Tuning a minibinder against TsaE

The target is the bacterial tRNA threonylcarbamoyladenosine biosynthesis protein TsaE: MNSKKLISNGPKETEEMGEKLSNFILQLKEPGPCLIFLQGELGTGKTTLTRGFVKGFGFKEMVKSPTYTIVELYSSPSIEIHHFDFYQISHIKELSNIGIEEYLNKKDSISIIEWPEKFMDFLPSPDVHIILNHSTKKDEERLLEVFSKINLNLG

The starting design is an 81-residue minibinder: QYEKEDYKFDEDVTVEVYRKEQPGSDYVFFYVFIELNDGDDEDDPENKGLYPFMIKKDDPDLEKKKKERIYKLYLKFKAEQ

The predicted pose of the binder on its target:
Amino acid sequence: MNSKKLISNGPKETEEMGEKLSNFILQLKEPGPCLIFLQGELGTGKTTLTRGFVKGFGFKEMVKSPTYTIVELYSSPSIEIHHFDFYQISHIKELSNIGIEEYLNKKDSISIIEWPEKFMDFLPSPDVHIILNHSTKKDEERLLEVFSKINLNLG
Amino acid sequence: QYEKEDYKFDEDVTVEVYRKEQPGSDYVFFYVFIELNDGDDEDDPENKGLYPFMIKKDDPDLEKKKKERIYKLYLKFKAEQ
Repeated sequence: MNSKKLISNGPKETEEMGEKLSNFILQLKEPGPCLIFLQGELGTGKTTLTRGFVKGFGFKEMVKSPTYTIVELYSSPSIEIHHFDFYQISHIKELSNIGIEEYLNKKDSISIIEWPEKFMDFLPSPDVHIILNHSTKKDEERLLEVFSKINLNLG
Repeated sequence: QYEKEDYKFDEDVTVEVYRKEQPGSDYVFFYVFIELNDGDDEDDPENKGLYPFMIKKDDPDLEKKKKERIYKLYLKFKAEQ
């Protein structure tokens, strides 16, 4: 079973979970290509988790979701992170037009996709799939469910 | 909440399917894990497959489409071994 349930008590903890994920990926013998899906409704912390992840590789840029630009890149000599947001995409042809396969197959790269749901049948199998949900009564609490081919410990 | 279902297609693999319905979504989500039973290294990611998909929750053929998709994913996984 490669499914784990975690609780985040706020944005700081969600960001810390993203940083933990980056540290785990950094320790792998061959870090890429790696594919990560972030599924969840608006405000569940997908971009916050991505911010921690990007920070964990040493990048200092402000991270915001590329909702209208579709992809944002963070590049270093050793790794390239592709941050996608598919929220505004309505047809699979739009993914083909940006050359999604080139991004996902690039050596020494990591692709993080927000809002993958409508295109999961087209995309390759992810290495990590995180589902983020709101909690019932605590406004800042988030419920994370982590499905992974790799043995991860984010909690 | 998740409903778990196991599928038996052959003795070489384990197929586990998790079903989740999200409030406010038009879709039911499925997460299919396929694992090679006799892999030399239980932690080796190449012995595992993770296949998410979704089907509209009011689809009259939901159960049929679910089962057909799971079988296709099983065949895909086996072919890649």

The binder lays its strands across a largely nonpolar patch formed by the target's Phe37, Met120, Pro126, His129, Ile131 and Phe147. Polar target residues, including Gln39, Glu117, Asp121, Asn133 and Glu145, lie nearby. All structures and binding effects here are computed, and none has been tested experimentally. Each mutant changes the binder and is compared with the current lead, initially the starting design.

Q: Is the p.Phe29Asn, p.Ile70Val mutant predicted to strengthen or weaken binding?

A: It is predicted to weaken it greatly, and is dropped. Binder Phe29, on strand 3, rests against target Gln39 and Glu117, while Ile70, in the binder's helix, has no steady target contact. The mutant cannot be placed reliably, leaving it unclear whether the lost ring, the smaller helix residue or their combination is responsible.

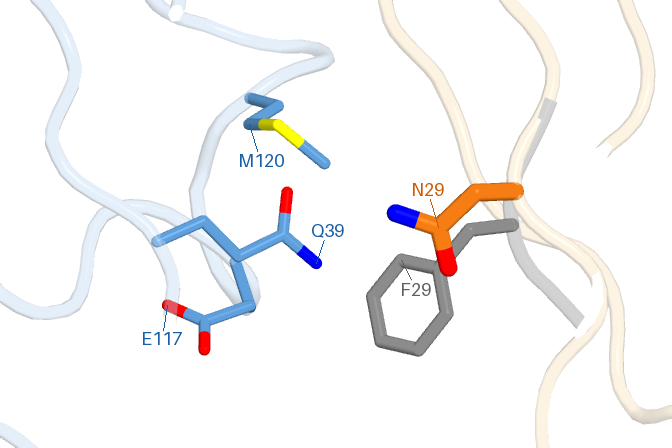
The p.Phe29Asn mutation, with the old side chain gray, the new one orange, and target Gln39, Glu117 and Met120 blue. In every panel, a dashed line is a polar contact in that particular model; the text counts only contacts that most of the models share.

Q: Is the binder improved by p.Pro45Gln, p.Phe53Glu and p.Arg69His?

A: It appears not; predicted binding worsens sharply, and no dependable complex emerges. Binder Pro45 and Phe53 only graze the target, but Arg69 forms a salt bridge with target Asp121. Removing that positive charge while placing a glutamate near the same aspartate may turn attraction into repulsion.

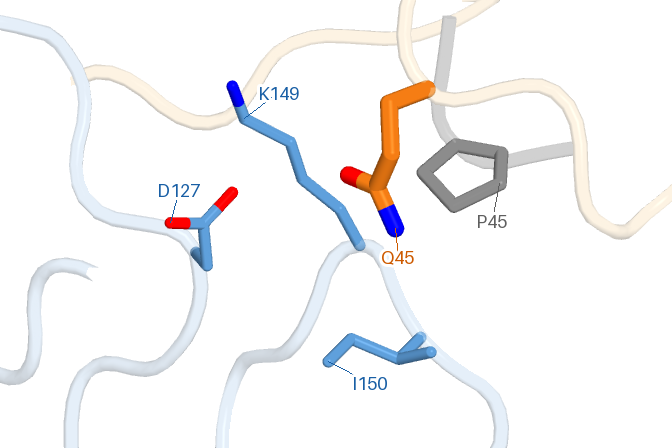
The p.Pro45Gln mutation, overlaid on the lead's pose, with target Asp127, Lys149 and Ile150.

Q: If the binder carried p.Lys20Tyr, p.Tyr31Phe and p.Met54Gln, would binding get stronger?

A: Yes, it is predicted to, and this mutant becomes the current lead. On binder strand 2, Tyr20 trades lysine's salt bridge with target Glu145 for packing against Ile131 and Glu145 and a hydrogen bond to Asn133. Binder Phe31 loses tyrosine's hydrogen bond to target Gln39 but still covers His129, Ile131 and Phe147. Binder Gln54 only brushes the surface where methionine packs, and binder Glu16 gains a hydrogen bond to target Asn2. The added aromatic packing plausibly helps, though no mutation is tested alone.

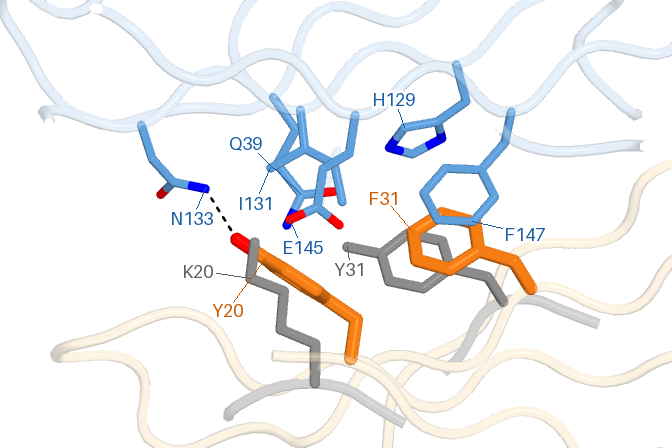
The p.Tyr31Phe and p.Lys20Tyr mutations with target Gln39, His129, Ile131, Asn133, Glu145 and Phe147.

Q: Does the p.Phe33Asn, p.Lys48Gln, p.Pro52Ala mutant weaken or strengthen the association?

A: It weakens it severely in the prediction, leaving no trustworthy placement. In the lead, Pro52 on strand 4 nestles among target Phe37, Met120, Pro126 and His129. Binder Phe33 lies against target Asn2, Phe147 and Ser148, and binder Lys48 against target Lys149. Smaller side chains probably give up too much nonpolar contact.

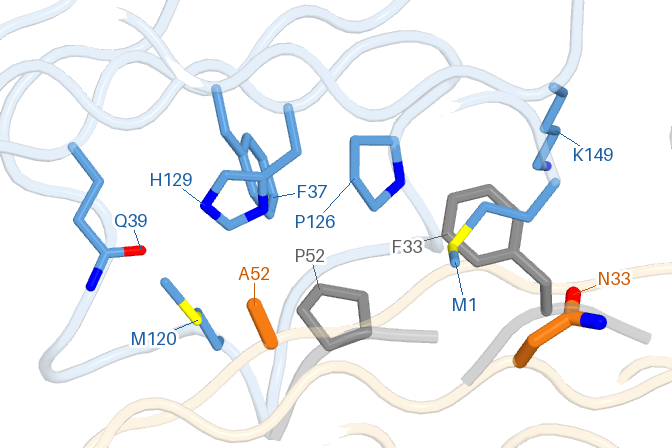
The p.Pro52Ala and p.Phe33Asn mutations with target Met1, Phe37, Met120, Pro126 and His129.

Q: If p.Tyr18Met, p.Pro23Tyr and p.Phe33Thr were the only differences from the current lead, would binding remain the same?

A: No, it is expected to decrease. Binder Met18 keeps tyrosine's contact with target Phe147 but loses Ser3. Binder Thr33 touches target Met1 in place of Asn2, Phe147 and Ser148, and binder Glu16 loses its hydrogen bond. Loop position 23 has no steady contact either way. The original rings seem to cover this part of the target better.

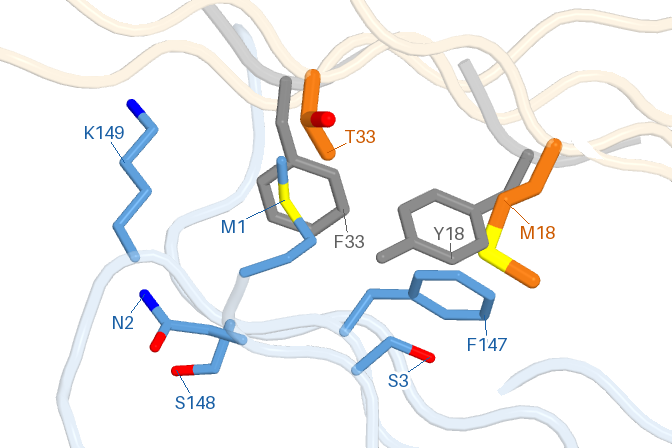
The p.Tyr18Met and p.Phe33Thr mutations with target Met1, Asn2, Ser3, Phe147 and Ser148.

Q: Are p.Tyr20Trp and p.Pro52Val predicted to strengthen or weaken binding?

A: They are predicted to weaken it greatly, with no reliable docking. Tryptophan is bulkier than binder Tyr20, which hydrogen bonds to target Asn133, and lacks its hydroxyl. Valine puts a branched side chain where the compact proline ring fits. Either could spoil the match in shape.

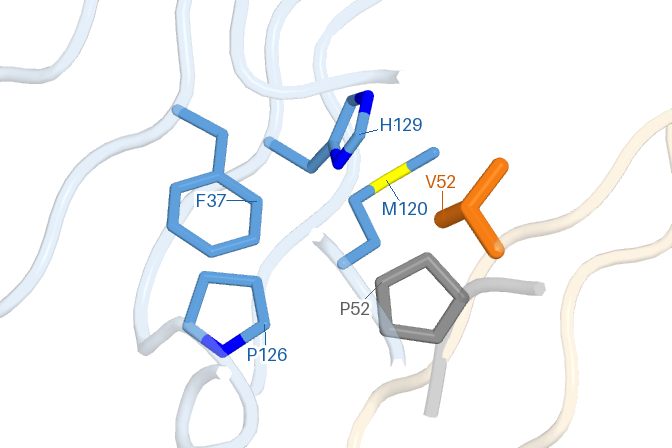
The p.Pro52Val mutation with target Phe37, Met120, Pro126 and His129.

Q: Is the binder improved by p.Tyr2Gln, p.Tyr20Arg and p.Gln22Lys?

A: It appears not; modelled binding is far worse and the complex becomes uncertain. In the lead, Tyr2 leans on target Lys5 and Glu145, binder Tyr20 covers target Ile131, and binder Gln22 hydrogen bonds to target Gln39. Any attraction between the new positive charges and nearby target glutamates apparently fails to compensate for replacing these residues.

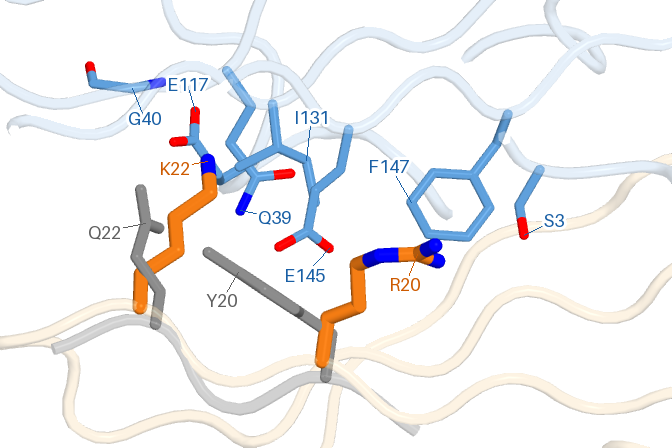
The p.Tyr20Arg and p.Gln22Lys mutations, overlaid on the lead's pose, with target Gln39, Glu117, Ile131 and Glu145.

Q: If the binder carried p.Pro23Thr and p.Pro52Met, would binding get stronger?

A: No, predicted binding would fall steeply instead, with no convincing bound arrangement. Binder Pro23 makes no lasting target contact, so suspicion falls on position 52, where methionine may be too long for the space by target Phe37 and Met120. An effect on the binder's loop remains possible.

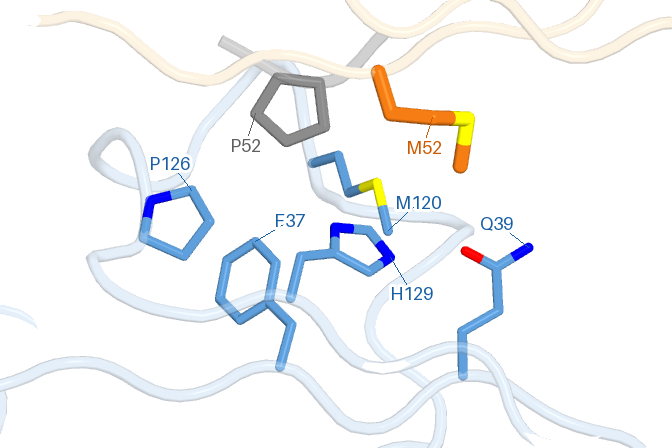
The p.Pro52Met mutation with target Phe37, Gln39, Met120, Pro126 and His129.

Q: Does the p.Pro23Arg, p.Lys48Met, p.Gln54Tyr mutant weaken or strengthen the association?

A: It weakens the modelled association. Binder Tyr54 engages more than glutamine does, hydrogen bonding to the backbone of target Lys118 and resting on Met120. Binder residue 48, however, shifts from target Lys149 to Asn2, and binder Arg23 finds no steady partner. That shift or the lost loop proline may outweigh the new contacts.

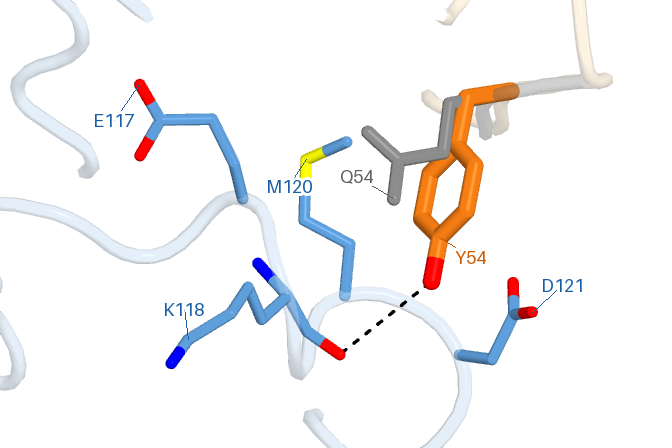
The p.Gln54Tyr mutation with target Glu117, Lys118, Met120 and Asp121.

Q: If p.Pro52Ala and p.Gln54Ser were the only differences from the current lead, would binding remain the same?

A: No, it is predicted to drop sharply, and the binder has no clear placement. Since binder Gln54 only skims target Glu117, Lys118 and Met120, the likelier cause is Ala52, which offers less packing surface than proline and lacks its backbone constraint.

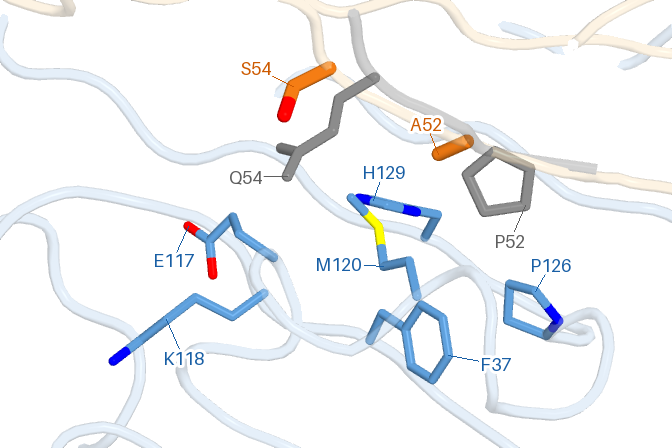
The p.Pro52Ala and p.Gln54Ser mutations with target Phe37, Glu117, Lys118, Met120, Pro126 and His129.

Q: Is the p.Tyr2His, p.Phe33Trp, p.Pro52Asp mutant predicted to strengthen or weaken binding?

A: It is predicted to weaken it severely, yielding no credible complex. Binder Asp52 would bring a charge into the largely nonpolar hollow that proline fills, which is probably costly. The altered binder rings at position 2, by target Lys5 and Glu145, and position 33, by target Phe147, could contribute too.

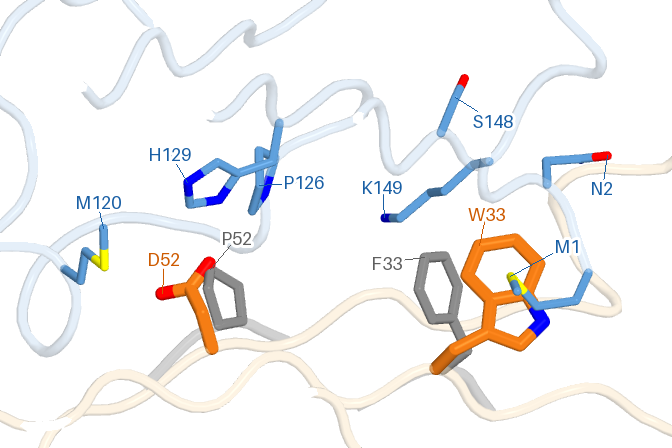
The p.Pro52Asp and p.Phe33Trp mutations with target Asn2, Met120, Pro126, His129 and Ser148.

Q: Is the binder improved by p.Tyr18Leu and p.Pro23Trp?

A: It appears not; computed binding worsens. Like methionine, binder Leu18 keeps target Phe147 but loses Ser3, and binder Glu16 again loses its bond to target Asn2. New contacts from binder Phe33 to target Met1 and binder Leu50 to target Ser148 do not compensate. Tyrosine's reach may matter, although both mutants at position 18 also replace binder Pro23, a position without steady target contact.

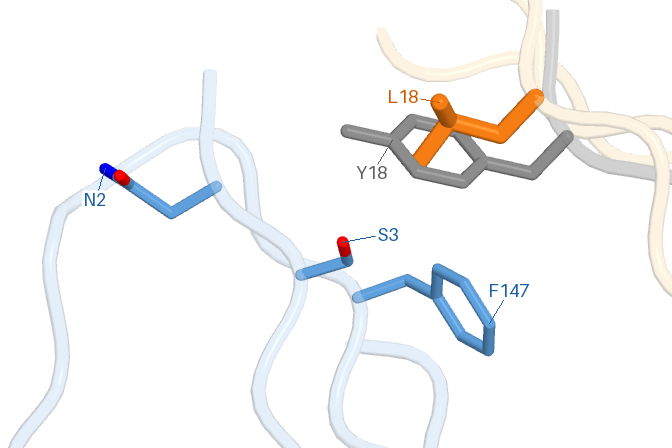
The p.Tyr18Leu mutation with target Asn2, Ser3 and Phe147.

Q: If the binder carried p.Phe29Thr, p.Leu50Lys and p.Phe53Arg, would binding get stronger?

A: No, it is expected to become much weaker, with no dependable pose. In the lead, Leu50 makes a backbone hydrogen bond to target Ser125 and sits against Pro126, Phe147 and Lys149. Lysine there might suit the nonpolar surface poorly and repel target Lys149. The binder also loses its ring beside target Gln39 and the lightly touching Phe53, so the cause is unresolved.

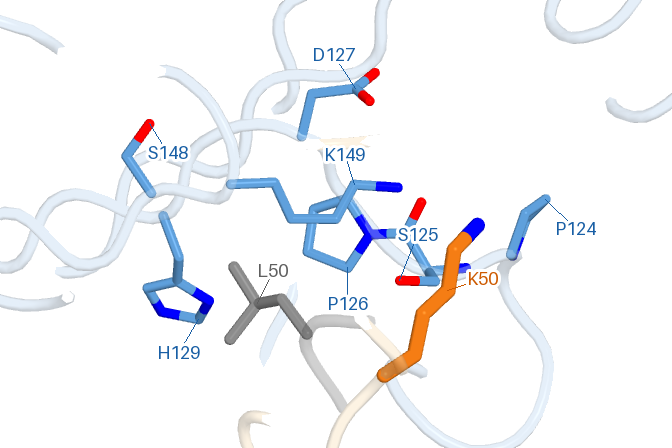
The p.Leu50Lys mutation, overlaid on the lead's pose, with target Ser125, Pro126, Asp127 and Lys149.

Q: Does the p.Asp6Leu, p.Phe29Asn mutant weaken or strengthen the association?

A: It strengthens the predicted association and becomes the current lead. Binder Asn29 hydrogen bonds to target Gln39, replacing the ring's packing on Gln39 and Glu117, while position 6 has no steady contact before or after. Binder Gln22 and Gln54 gain packing on target Ile131 and Met120, respectively, and binder Tyr2 and Leu50 lose theirs on target Glu145 and Phe147. The same p.Phe29Asn fares badly alongside p.Ile70Val in the starting design, so the accompanying sequence seems to matter.

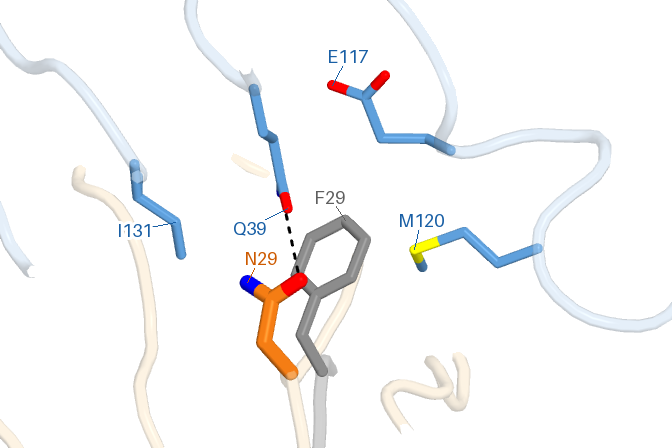
The p.Phe29Asn mutation with target Gln39, Glu117, Met120 and Ile131.

Q: If p.Asp38Asn, p.Lys64Glu and p.Leu73Ala were the only differences from the current lead, would binding remain the same?

A: No, it is predicted to increase, and all three are carried forward. None of these positions touches the target steadily, before or after. Elsewhere, binder Tyr2 swaps a hydrogen bond to target Ser3 for one to Glu145 and settles against Ser3 and Phe147. The contacts do not explain how the mutations produce the gain.

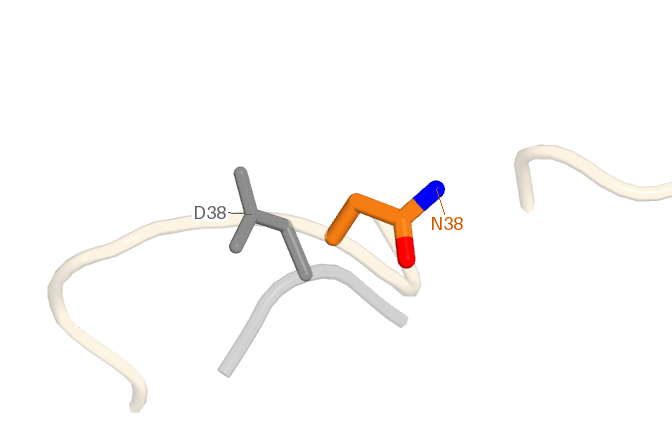
The p.Asp38Asn mutation, with no target residue close enough to draw.

Q: Is the p.Tyr2Leu, p.Tyr18Gln, p.Leu50Pro mutant predicted to strengthen or weaken binding?

A: It is predicted to weaken it. Binder Leu2 keeps only target Phe147, and binder Gln18 hydrogen bonds to target Ser3 but gives up tyrosine's packing. Binder Pro50 retains the backbone bond to target Ser125 while exchanging Lys149 for Phe147. Binder Glu16, Tyr20 and Lys48 lose hydrogen bonds, though binder Tyr20 and Asn47 gain other contacts. Losing the aromatic rings is a plausible cause.

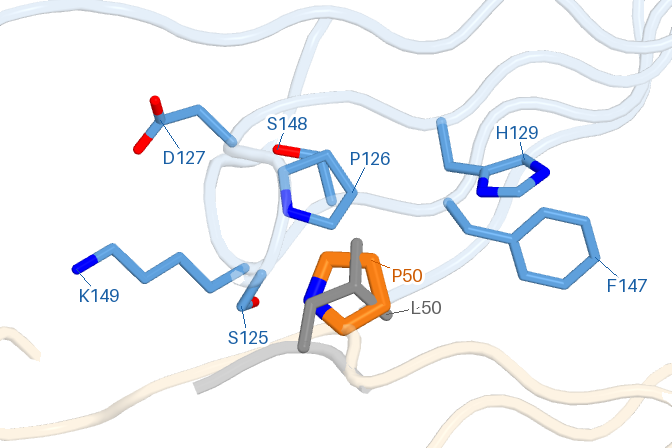
The p.Leu50Pro mutation with target Ser125, Pro126, Phe147 and Lys149.

The best design carries p.Asp6Leu, p.Lys20Tyr, p.Phe29Asn, p.Tyr31Phe, p.Asp38Asn, p.Met54Gln, p.Lys64Glu and p.Leu73Ala. Its predicted binding is far better than the starting design's, and its interface is modelled with confidence.

Its sequence is: QYEKELYKFDEDVTVEVYRYEQPGSDYVNFFVFIELNNGDDEDDPENKGLYPFQIKKDDPDLEEKKKERIYKAYLKFKAEQ

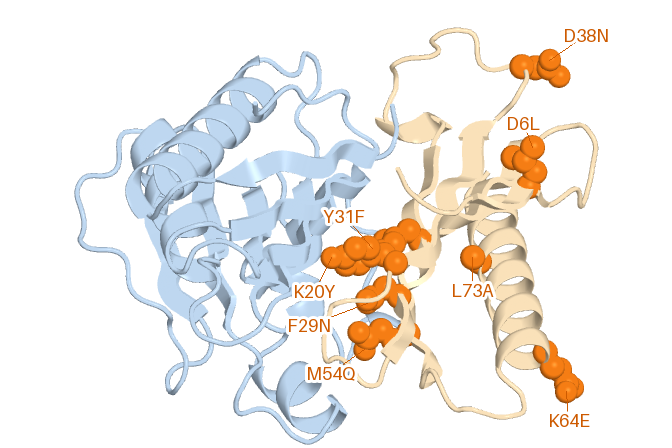
The final complex, with the target pale blue, the binder pale orange and side chains that differ from the start as orange spheres.

So what does TsaE want? The predictions favor proline at binder position 52, against target Phe37, Met120, Pro126 and His129. Every mutant replacing it fares far worse, although each carries other changes too. They also favor aromatic binder residues, Tyr2, Tyr18, Tyr20, Phe31 and Phe33, spread over the target strands around Ile131, Glu145 and Phe147.

Around these, the favored binder offers neutral hydrogen bonding side chains, Gln22 and Asn29, to target Gln39. It keeps Leu50 and Lys48 by target Lys149, and its Arg69 pairs with target Asp121. The predictions argue against resizing or charging position 52, stripping the rings from positions 2, 18, 20 and 33, and, more tentatively, replacing binder Pro23 or putting charges at positions 50 and 53.